The target was an ASCH domain-containing protein from leotiomyceta, possibly a single domain of it, with this sequence: MILAMNDPYMQQIIDGSKTYEFRKYNMVGIERIWFYRTAPHSGITHICPVSPAATRNPGDDPLPEDGLGNKDYNDKHPDYDGYDYAYRINAVYEINTEGGKGITWPMMRDEHGMKTAPRGRVTVPQSMLTQYRLEKQRKVL

The starting design was a 63-residue minibinder: QPPTLAELERELREAEFREEYYRRLQREAAAAGQDGLGYMYRAEYEDNHALHLKVRIRKMKEQ

This is the structural model for those sequences.
């Protein structure tokens, strides 16, 4: 799954301070998030393996409180109303490309047939899955 | 330069406006028997963006 991510929140993922991604819906079966980093980067810069969603139903374990927003999520702070699905970010891989800028929007458009830059949930094109194998990327966290 | 509180609050209002705009388009597509999935995903993006802005604004106000 491709998800768009603004800075500074993408930088928080990269530096390890943001350890969970919160969503109002269950992305059933996803194993990886490909983060499209918004302008000025304008490209997919990182792939992150994720666990299946944690939930906050009665009897569920709270998230570790050392990540940004985790305590507020556990405490049901109003800002997190409806955000019942928490995806643990297990690692951060920086995408290796010759220009060092990840999979840029022009590459996504011209080499992978994408019509618009990602703004929401987008399925990863098969050509990108084939070309950018996780084991070939640089693990940065 | 880091953004000011006023700039973040404006960005939050804009994100909330865009979310409602896409939710309206989603409802209009449904009423027309059309696929609204793209509008739903764009609204989800704006809602998540608003979450991040709310958290950031709250932290700035606590300093």
């Amino acid at each position: 799954m491709i998800l768009a991510m603004n800075d500074p929140y993408m930088q928080q993922i990269i530096d390890g301070s943001k350890t969970y991604e919160f969503r109002k819906y269950n992305m059933v079966g996803i194993e990886r998030i490909w983060f499209y980093r918004t302008a000025p980067h304008s490209g997919i810069t990182h792939i992150c393996p994720v666990s299946p969603a944690a939930t906050r139903n009665p009897g569920d374990d709270p998230l570790p409180e050392d990540g940004l927003g985790n305590k507020d999520y556990n405490d049901k702070h109003p800002d997190y109303d409806g955000y019942d699905y928490a995806y643990r970010i297990n690692a951060v891989y920086e995408i290796n490309t010759e220009g060092g800028k990840g999979i840029t929007w022009p590459m996504m458009r011209d080499e992978h047939g994408m019509k618009t830059a990602p703004r929401g949930r987008v399925t990863v094109p098969q050509s990108m899955l084939t070309q950018y194998r996780l084991e070939k990327q640089r693990k940065v966290l | 330069q880091p953004p000011t509180l006023a700039e973040l609050e404006r960005e939050l209002r804009e994100a909330e406006f865009r979310e409602e705009y896409y939710r309206r388009l989603q409802r209009e597509a449904a009423a027309a028997g059309q696929d609204g999935l793209g509008y739903m995903y764009r609204a989800e993006y704006e809602d998540n963006h608003a979450l991040h802005l709310k958290v950031r604004i709250r932290k700035m106000k606590e300093q």

The binder's second helix lay across a site of mixed chemistry. At one end, its Glu44 and Asp47 paired with the target's Arg121 and Lys24. In the middle, its Leu51 rested against the target's Tyr80 and Tyr83, and its His52 against Met5 and Tyr9. At the other end, its Arg58 met the target's acidic Asp72 and Asp79.

All structures and binding effects here are model predictions, and experiments might show otherwise. Each candidate was made from, and compared with, the best design so far, and only improvements were carried forward.

The first candidate changed glutamate 44 to arginine, leucine 53 to phenylalanine and lysine 54 to isoleucine, and it greatly underperformed in silico. No reliable binding geometry emerged. Placing a positive charge beside the target's Arg121 plausibly turned attraction into repulsion, although the other mutations may have contributed.

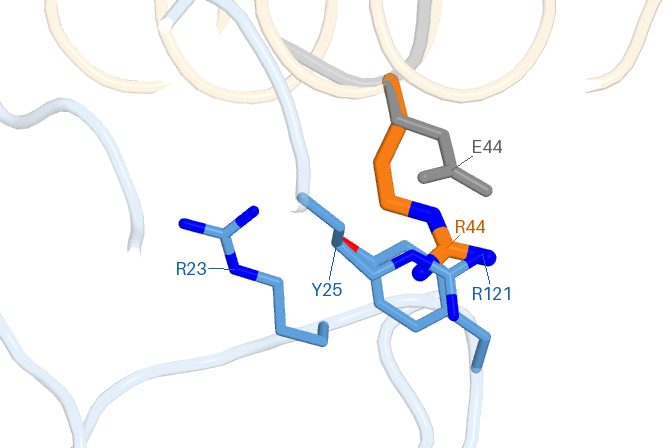
Glutamate 44 to arginine, laid onto the earlier pose, with the old side chain gray, the new one orange and target Arg23, Tyr25 and Arg121 blue. In every panel, a dashed line is a polar contact in that particular model; the description keeps to bonds found in a majority of the models.

Mutating histidine 49 to glutamate gave a candidate that outperformed the start and was kept. Both side chains hydrogen-bonded to the target's Asn6, so the contacts did not explain the gain. A carboxylate may simply be a better acceptor for that amide.

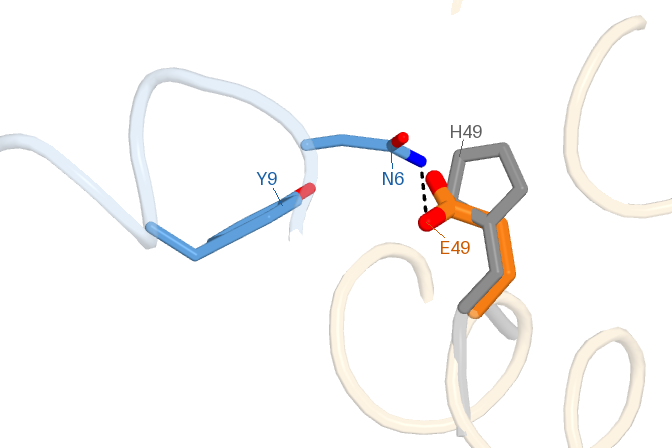
Histidine 49 to glutamate, with target Asn6 and Tyr9.

With asparagine 48 changed to alanine, the design underperformed. Hydrogen bonds to the target's Phe22 backbone and Tyr83 gave way to glancing contacts, and new packing of binder Lys59 against target Leu68 apparently did not compensate.

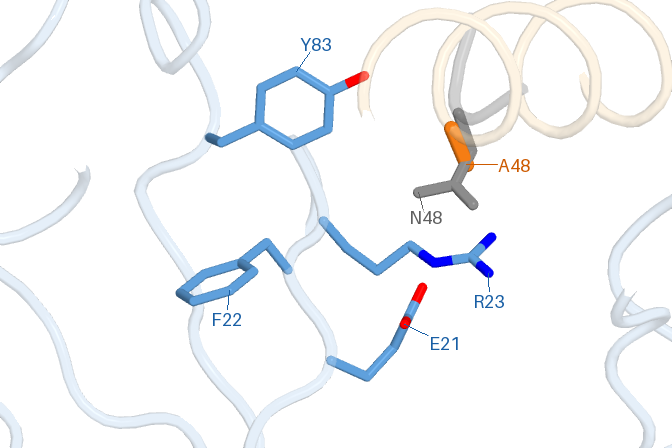
Asparagine 48 to alanine, with target Glu21, Phe22, Arg23 and Tyr83.

Tyrosine 41 to lysine, glutamate 44 to proline and leucine 53 to histidine together underperformed by a wide margin. The binder could not be placed with confidence. Both of its residues that had engaged the target's Arg121 were gone, and proline may also have distorted the helix.

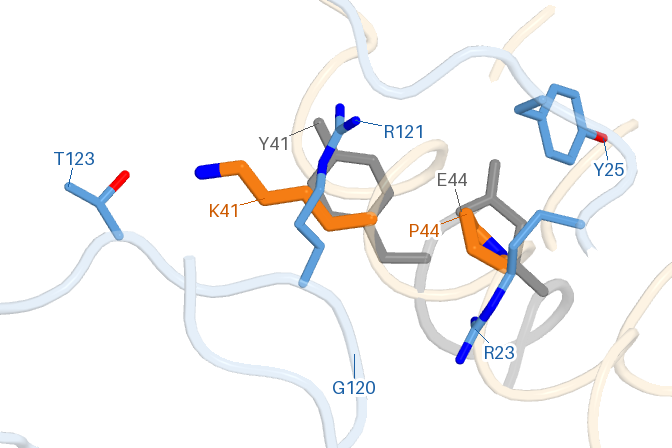
Glutamate 44 to proline and tyrosine 41 to lysine, near target Tyr25, Gly120 and Arg121.

Changing glutamate 7 to aspartate and glutamate 11 to methionine left performance about level. Both positions lay in the first helix and made no lasting contact with the target before or after.

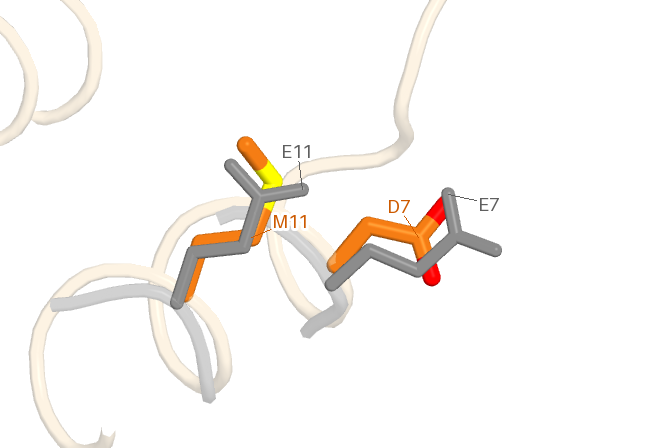
Glutamate 7 to aspartate and glutamate 11 to methionine, with no target residue nearby.

A candidate pairing arginine 56 to glutamine with lysine 59 to leucine underperformed in silico. Gln56 added a hydrogen bond to the target's Tyr9, but Leu59 only grazed Leu68. Binder Arg58 also lost its hydrogen bond to target His77, a possible cost.

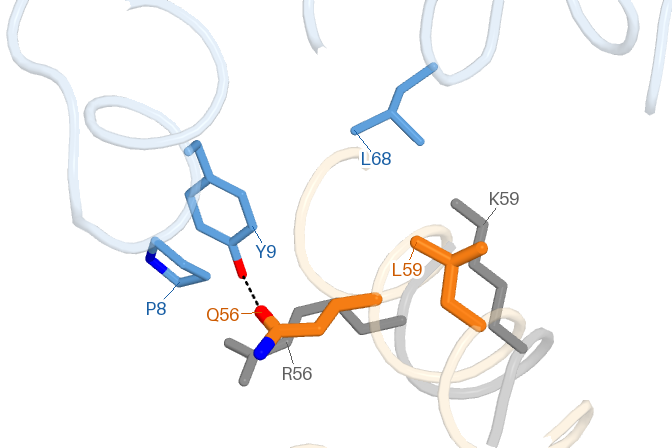
Arginine 56 to glutamine and lysine 59 to leucine, with target Pro8, Tyr9 and Leu68.

Asparagine 48 to alanine, arginine 56 to glutamine and lysine 59 to leucine were then combined, and the candidate outperformed the best design so far and replaced it. Ala48 now sat against the target's Arg23, Gln56 hydrogen-bonded to its Gln12, and Leu59 made nonpolar contact with its Leu68. Binder Leu51 reached target Phe22 and binder His52 bonded to Glu21, while binder Val55 drew back from Tyr80. Since these mutations had underperformed when split between two candidates, their value depended on one another, perhaps because together they let the helix settle differently.

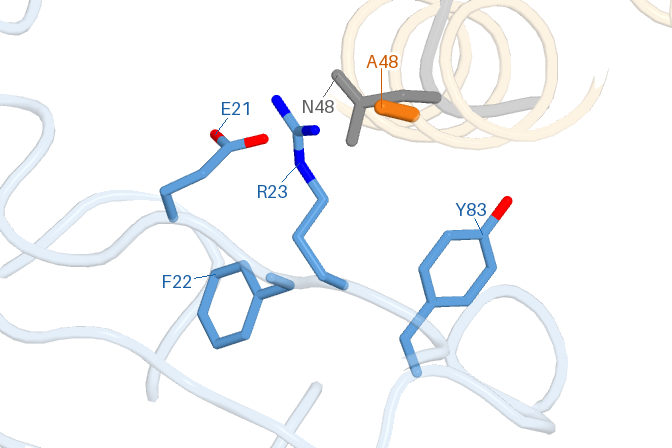
Asparagine 48 to alanine in the combined candidate, with target Glu21, Phe22, Arg23 and Tyr83.

Histidine 52 to tryptophan, valine 55 to isoleucine and arginine 58 to threonine underperformed severely, yielding no dependable complex. Tryptophan may have been too large for the place histidine held beside the target's Glu21, and threonine could not form salt bridges with its Asp72 and Asp79.

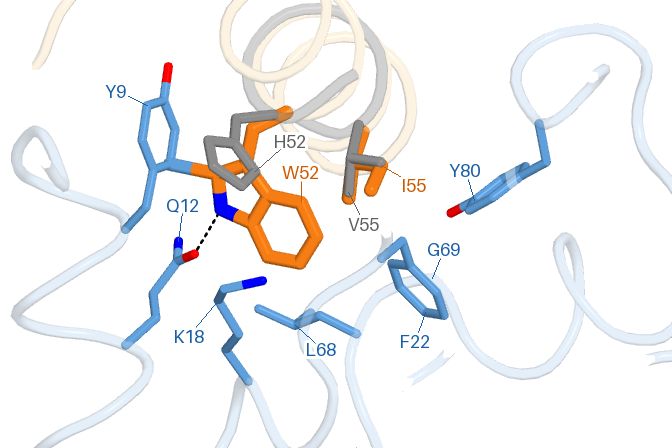
Histidine 52 to tryptophan and valine 55 to isoleucine, near target Tyr9, Phe22, Leu68 and Tyr80.

The candidate carrying glutamine 26 to histidine and leucine 53 to isoleucine outperformed in silico, and both mutations were retained. Ile53 lay against the target's Tyr9, which leucine had only brushed, and binder Pro3 and Asp47 gained packing with target Pro8 and Tyr83, respectively. Position 26, in the first helix, had no persistent target contact. A better fit of isoleucine against the ring is therefore the likelier cause, though it was not tested alone.

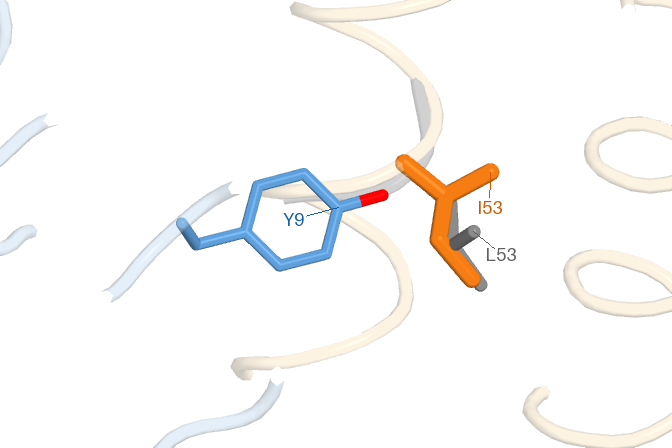
Leucine 53 to isoleucine, with target Tyr9.

Glutamate 44 to tryptophan, valine 55 to leucine and arginine 58 to lysine greatly underperformed. Trp44 still touched the target's Tyr25 but had no charge to offer Arg121. Lys58 paired only with target Asp72, whereas arginine's broad guanidinium group had also engaged Asp79 and His77. Closer packing of Leu55 against the target's Leu68 and Gly69 evidently did not offset these losses.

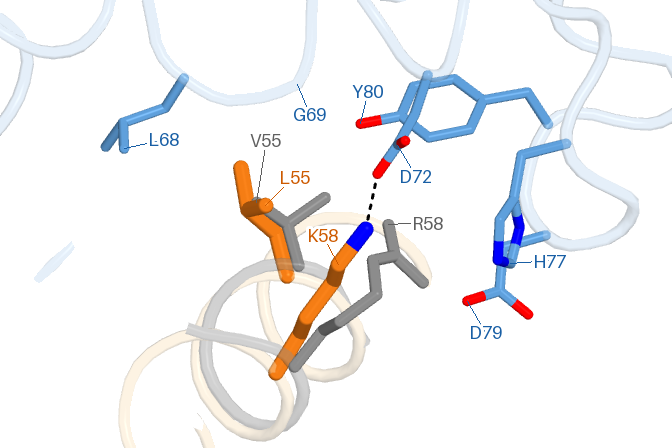
Arginine 58 to lysine and valine 55 to leucine, near target Leu68, Asp72, His77 and Asp79.

When glutamine 56 went to methionine and arginine 58 to glutamine, the candidate underperformed. Met56 gave up the hydrogen bond to the target's Gln12, and neutral Gln58 merely skimmed its Asp72, with no salt bridges. Either loss could have mattered.

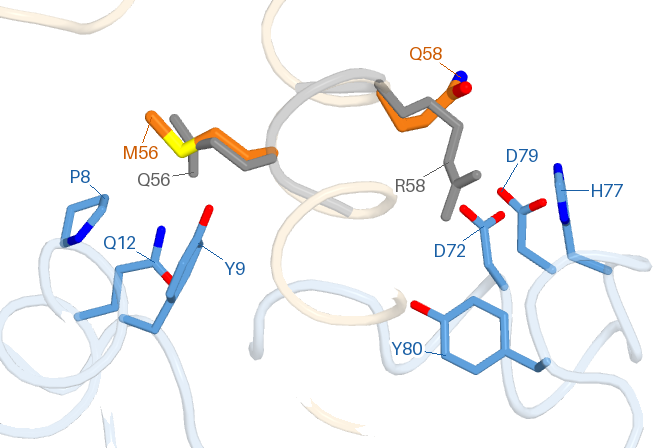
Arginine 58 to glutamine and glutamine 56 to methionine, near target Tyr9, Gln12, Asp72 and Asp79.

Glutamate 44 to isoleucine with arginine 58 to histidine underperformed heavily. The prediction found no convincing placement, probably because charge pairs had been removed at both ends of the site.

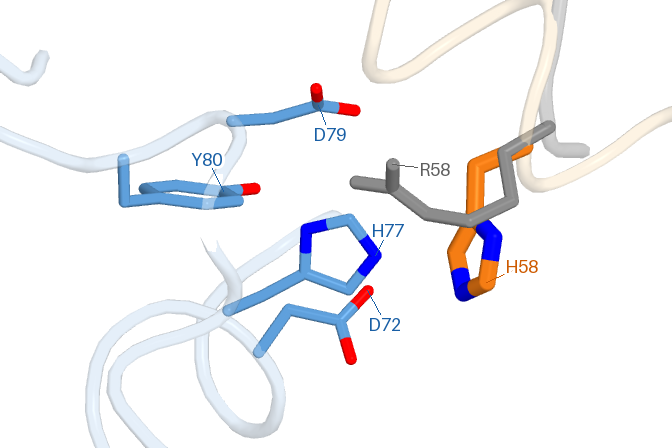
Arginine 58 to histidine, with target Asp72, His77, Asp79 and Tyr80.

Another candidate changed tyrosine 41 to glutamine, glutamate 49 to glutamine and lysine 54 to leucine, and it greatly underperformed in silico. Without its ring, position 41 hardly reached the target's Gly120 and Arg121. Gln49 kept the bond to target Asn6 but left Tyr9, and Leu54 stayed against target Asp79 without a complementary charge. The separate costs could not be assigned.

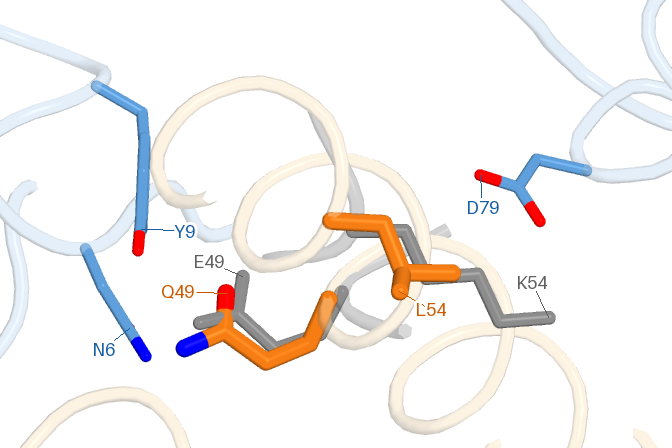
Glutamate 49 to glutamine and lysine 54 to leucine, with target Asn6, Tyr9 and Asp79.

Arginine 58 to leucine, made alone, underperformed by a large margin. Leucine remained against the target's His77 but lost the hydrogen bond to it and the salt bridges to Asp72 and Asp79. Binder Pro3, Leu51 and Gln56 also lost packing. This was the clearest evidence that the acidic patch favored arginine, which may help hold the whole helix in place.

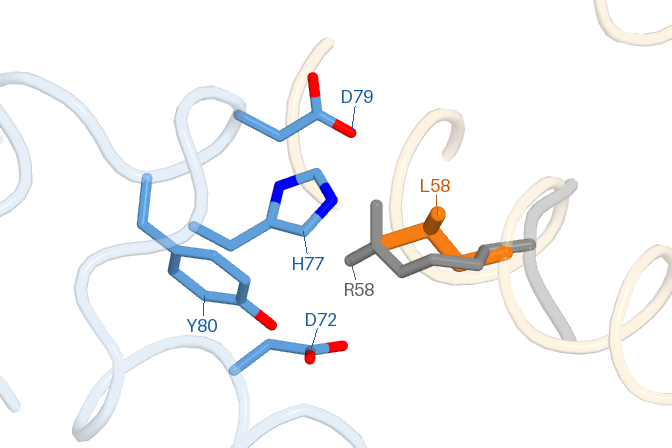
Arginine 58 to leucine, with target Asp72, His77, Asp79 and Tyr80.

Glutamate 44 to valine, glutamate 49 to aspartate and glutamine 56 to histidine jointly underperformed. Val44 forfeited the salt bridge to the target's Arg121, the shorter Asp49 bonded to Asn6 without packing against it or Tyr9, and His56 bonded to target Tyr9 instead of Gln12. Both charge and reach may have counted.

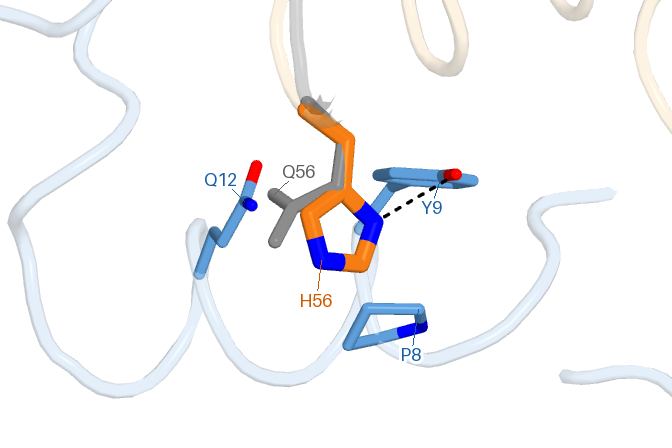
Glutamine 56 to histidine, with target Pro8, Tyr9 and Gln12.

Alanine 50 to valine performed on a par with the best design so far and was not kept. Valine lightly touched the target's Tyr83, while binder Asp47 lost packing and a hydrogen bond with that residue. The binder's own Arg23 gained a bond to target Tyr25, so the changes may have cancelled out.

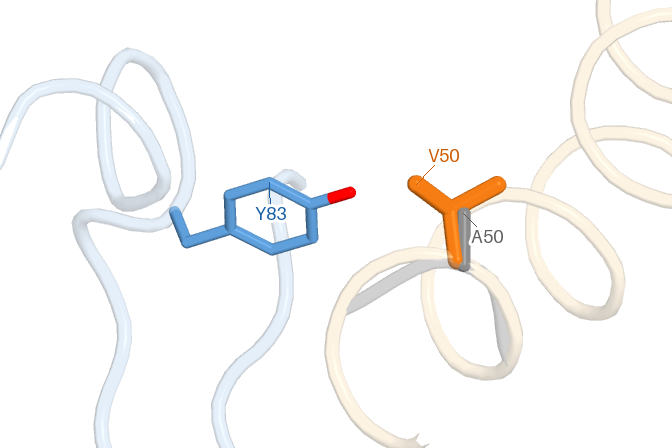
Alanine 50 to valine, with target Tyr83.

On changing glutamine 56 to glutamate, the design underperformed in silico. Contacts with the target's Tyr9 and Gln12 persisted, and only binder Pro3's contact with Pro8 disappeared. The contacts explained little, but a charge may be costlier than an amide to shield from water here.

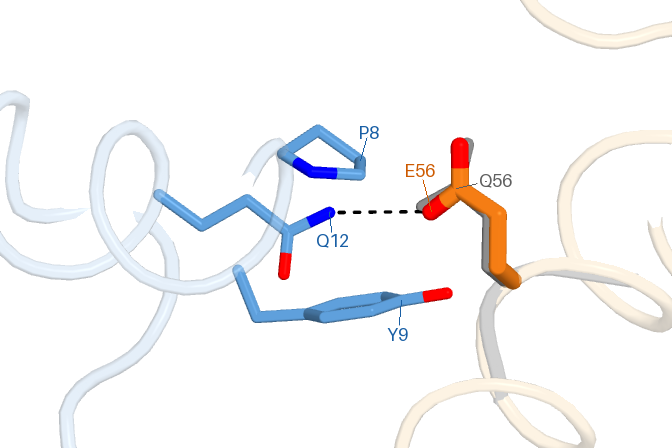
Glutamine 56 to glutamate, with target Pro8, Tyr9 and Gln12.

Aspartate 47 to tryptophan, alanine 48 to valine and histidine 52 to phenylalanine underperformed drastically. No trustworthy pose remained. The larger, nonpolar side chains could not reproduce the salt bridge to the target's Lys24 or the hydrogen bond to its Glu21, and they may have crowded the interface.

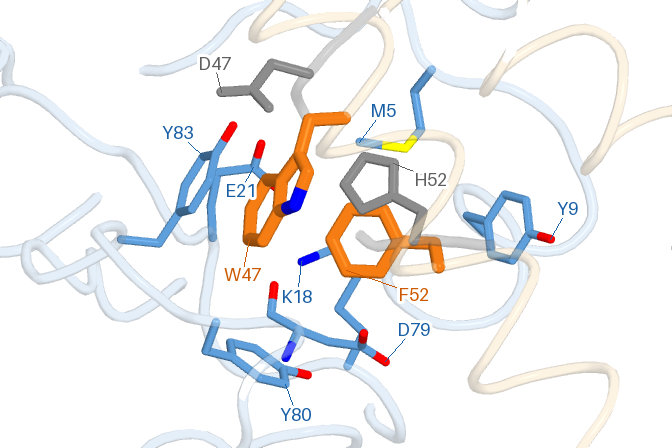
Histidine 52 to phenylalanine and aspartate 47 to tryptophan, near target Met5, Tyr9, Glu21 and Tyr83.

A candidate with tyrosine 41 to histidine, glutamate 44 to methionine and glutamate 49 to asparagine underperformed. His41 lost contact with the target's Gly120, and Asn49 kept only its hydrogen bond to Asn6. Met44 could not pair with target Arg121, and binder Asp47 lost its bridge to Lys24, which probably loosened the hold on the basic end of the site.

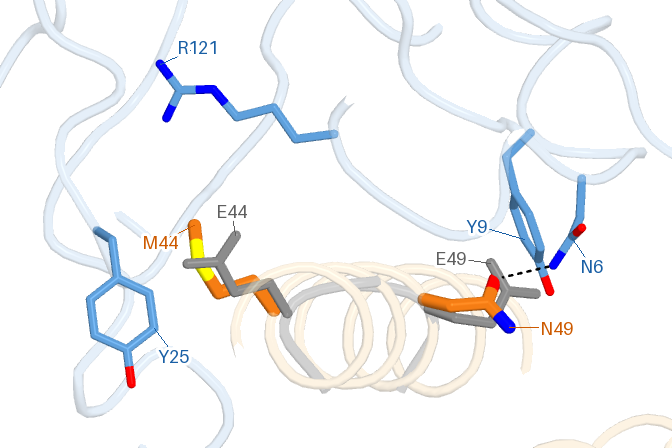
Glutamate 49 to asparagine and glutamate 44 to methionine, with target Asn6, Tyr9, Tyr25 and Arg121.

The best design overall carried His26, Ala48, Glu49, Ile53, Gln56 and Leu59. It far outperformed the start in silico, with a confidently predicted interface. Its sequence was: QPPTLAELERELREAEFREEYYRRLHREAAAAGQDGLGYMYRAEYEDAEALHIKVQIRLMKEQ

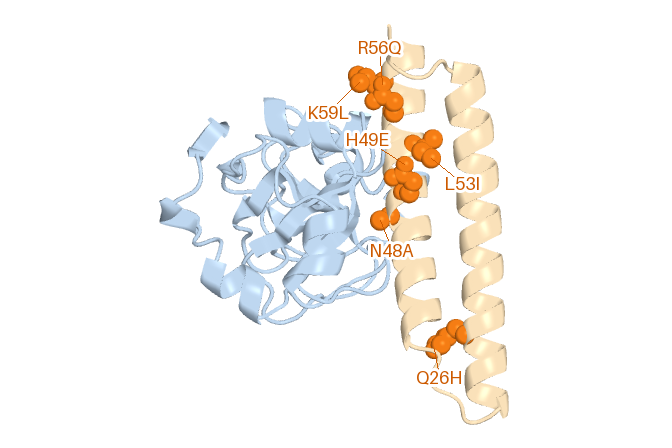
The final complex, with the target pale blue, the binder pale orange and side chains that differ from the start as orange spheres.

For this target, the predictions favored a helix with complementary charges at both ends. Binder Arg58, facing target Asp72, His77 and Asp79, had the most direct support. Acidic residues at binder positions 44 and 47, facing Arg121 and Lys24, also appeared valuable, as did Tyr41 and His52, although these were only ever changed alongside other positions.

Along the rest of the helix, the predictions preferred glutamate at 49 for the target's Asn6 and a neutral glutamine at 56 for its Gln12. Aliphatic side chains at 51, 53 and 59 covered the target's aromatic rings and Leu68, and the small Ala48 helped only in company with Gln56 and Leu59. The changes to avoid, by the same predictions, were removing or reversing the end charges, placing an acid at 56 and, less certainly, putting bulky nonpolar groups at 47 and 52.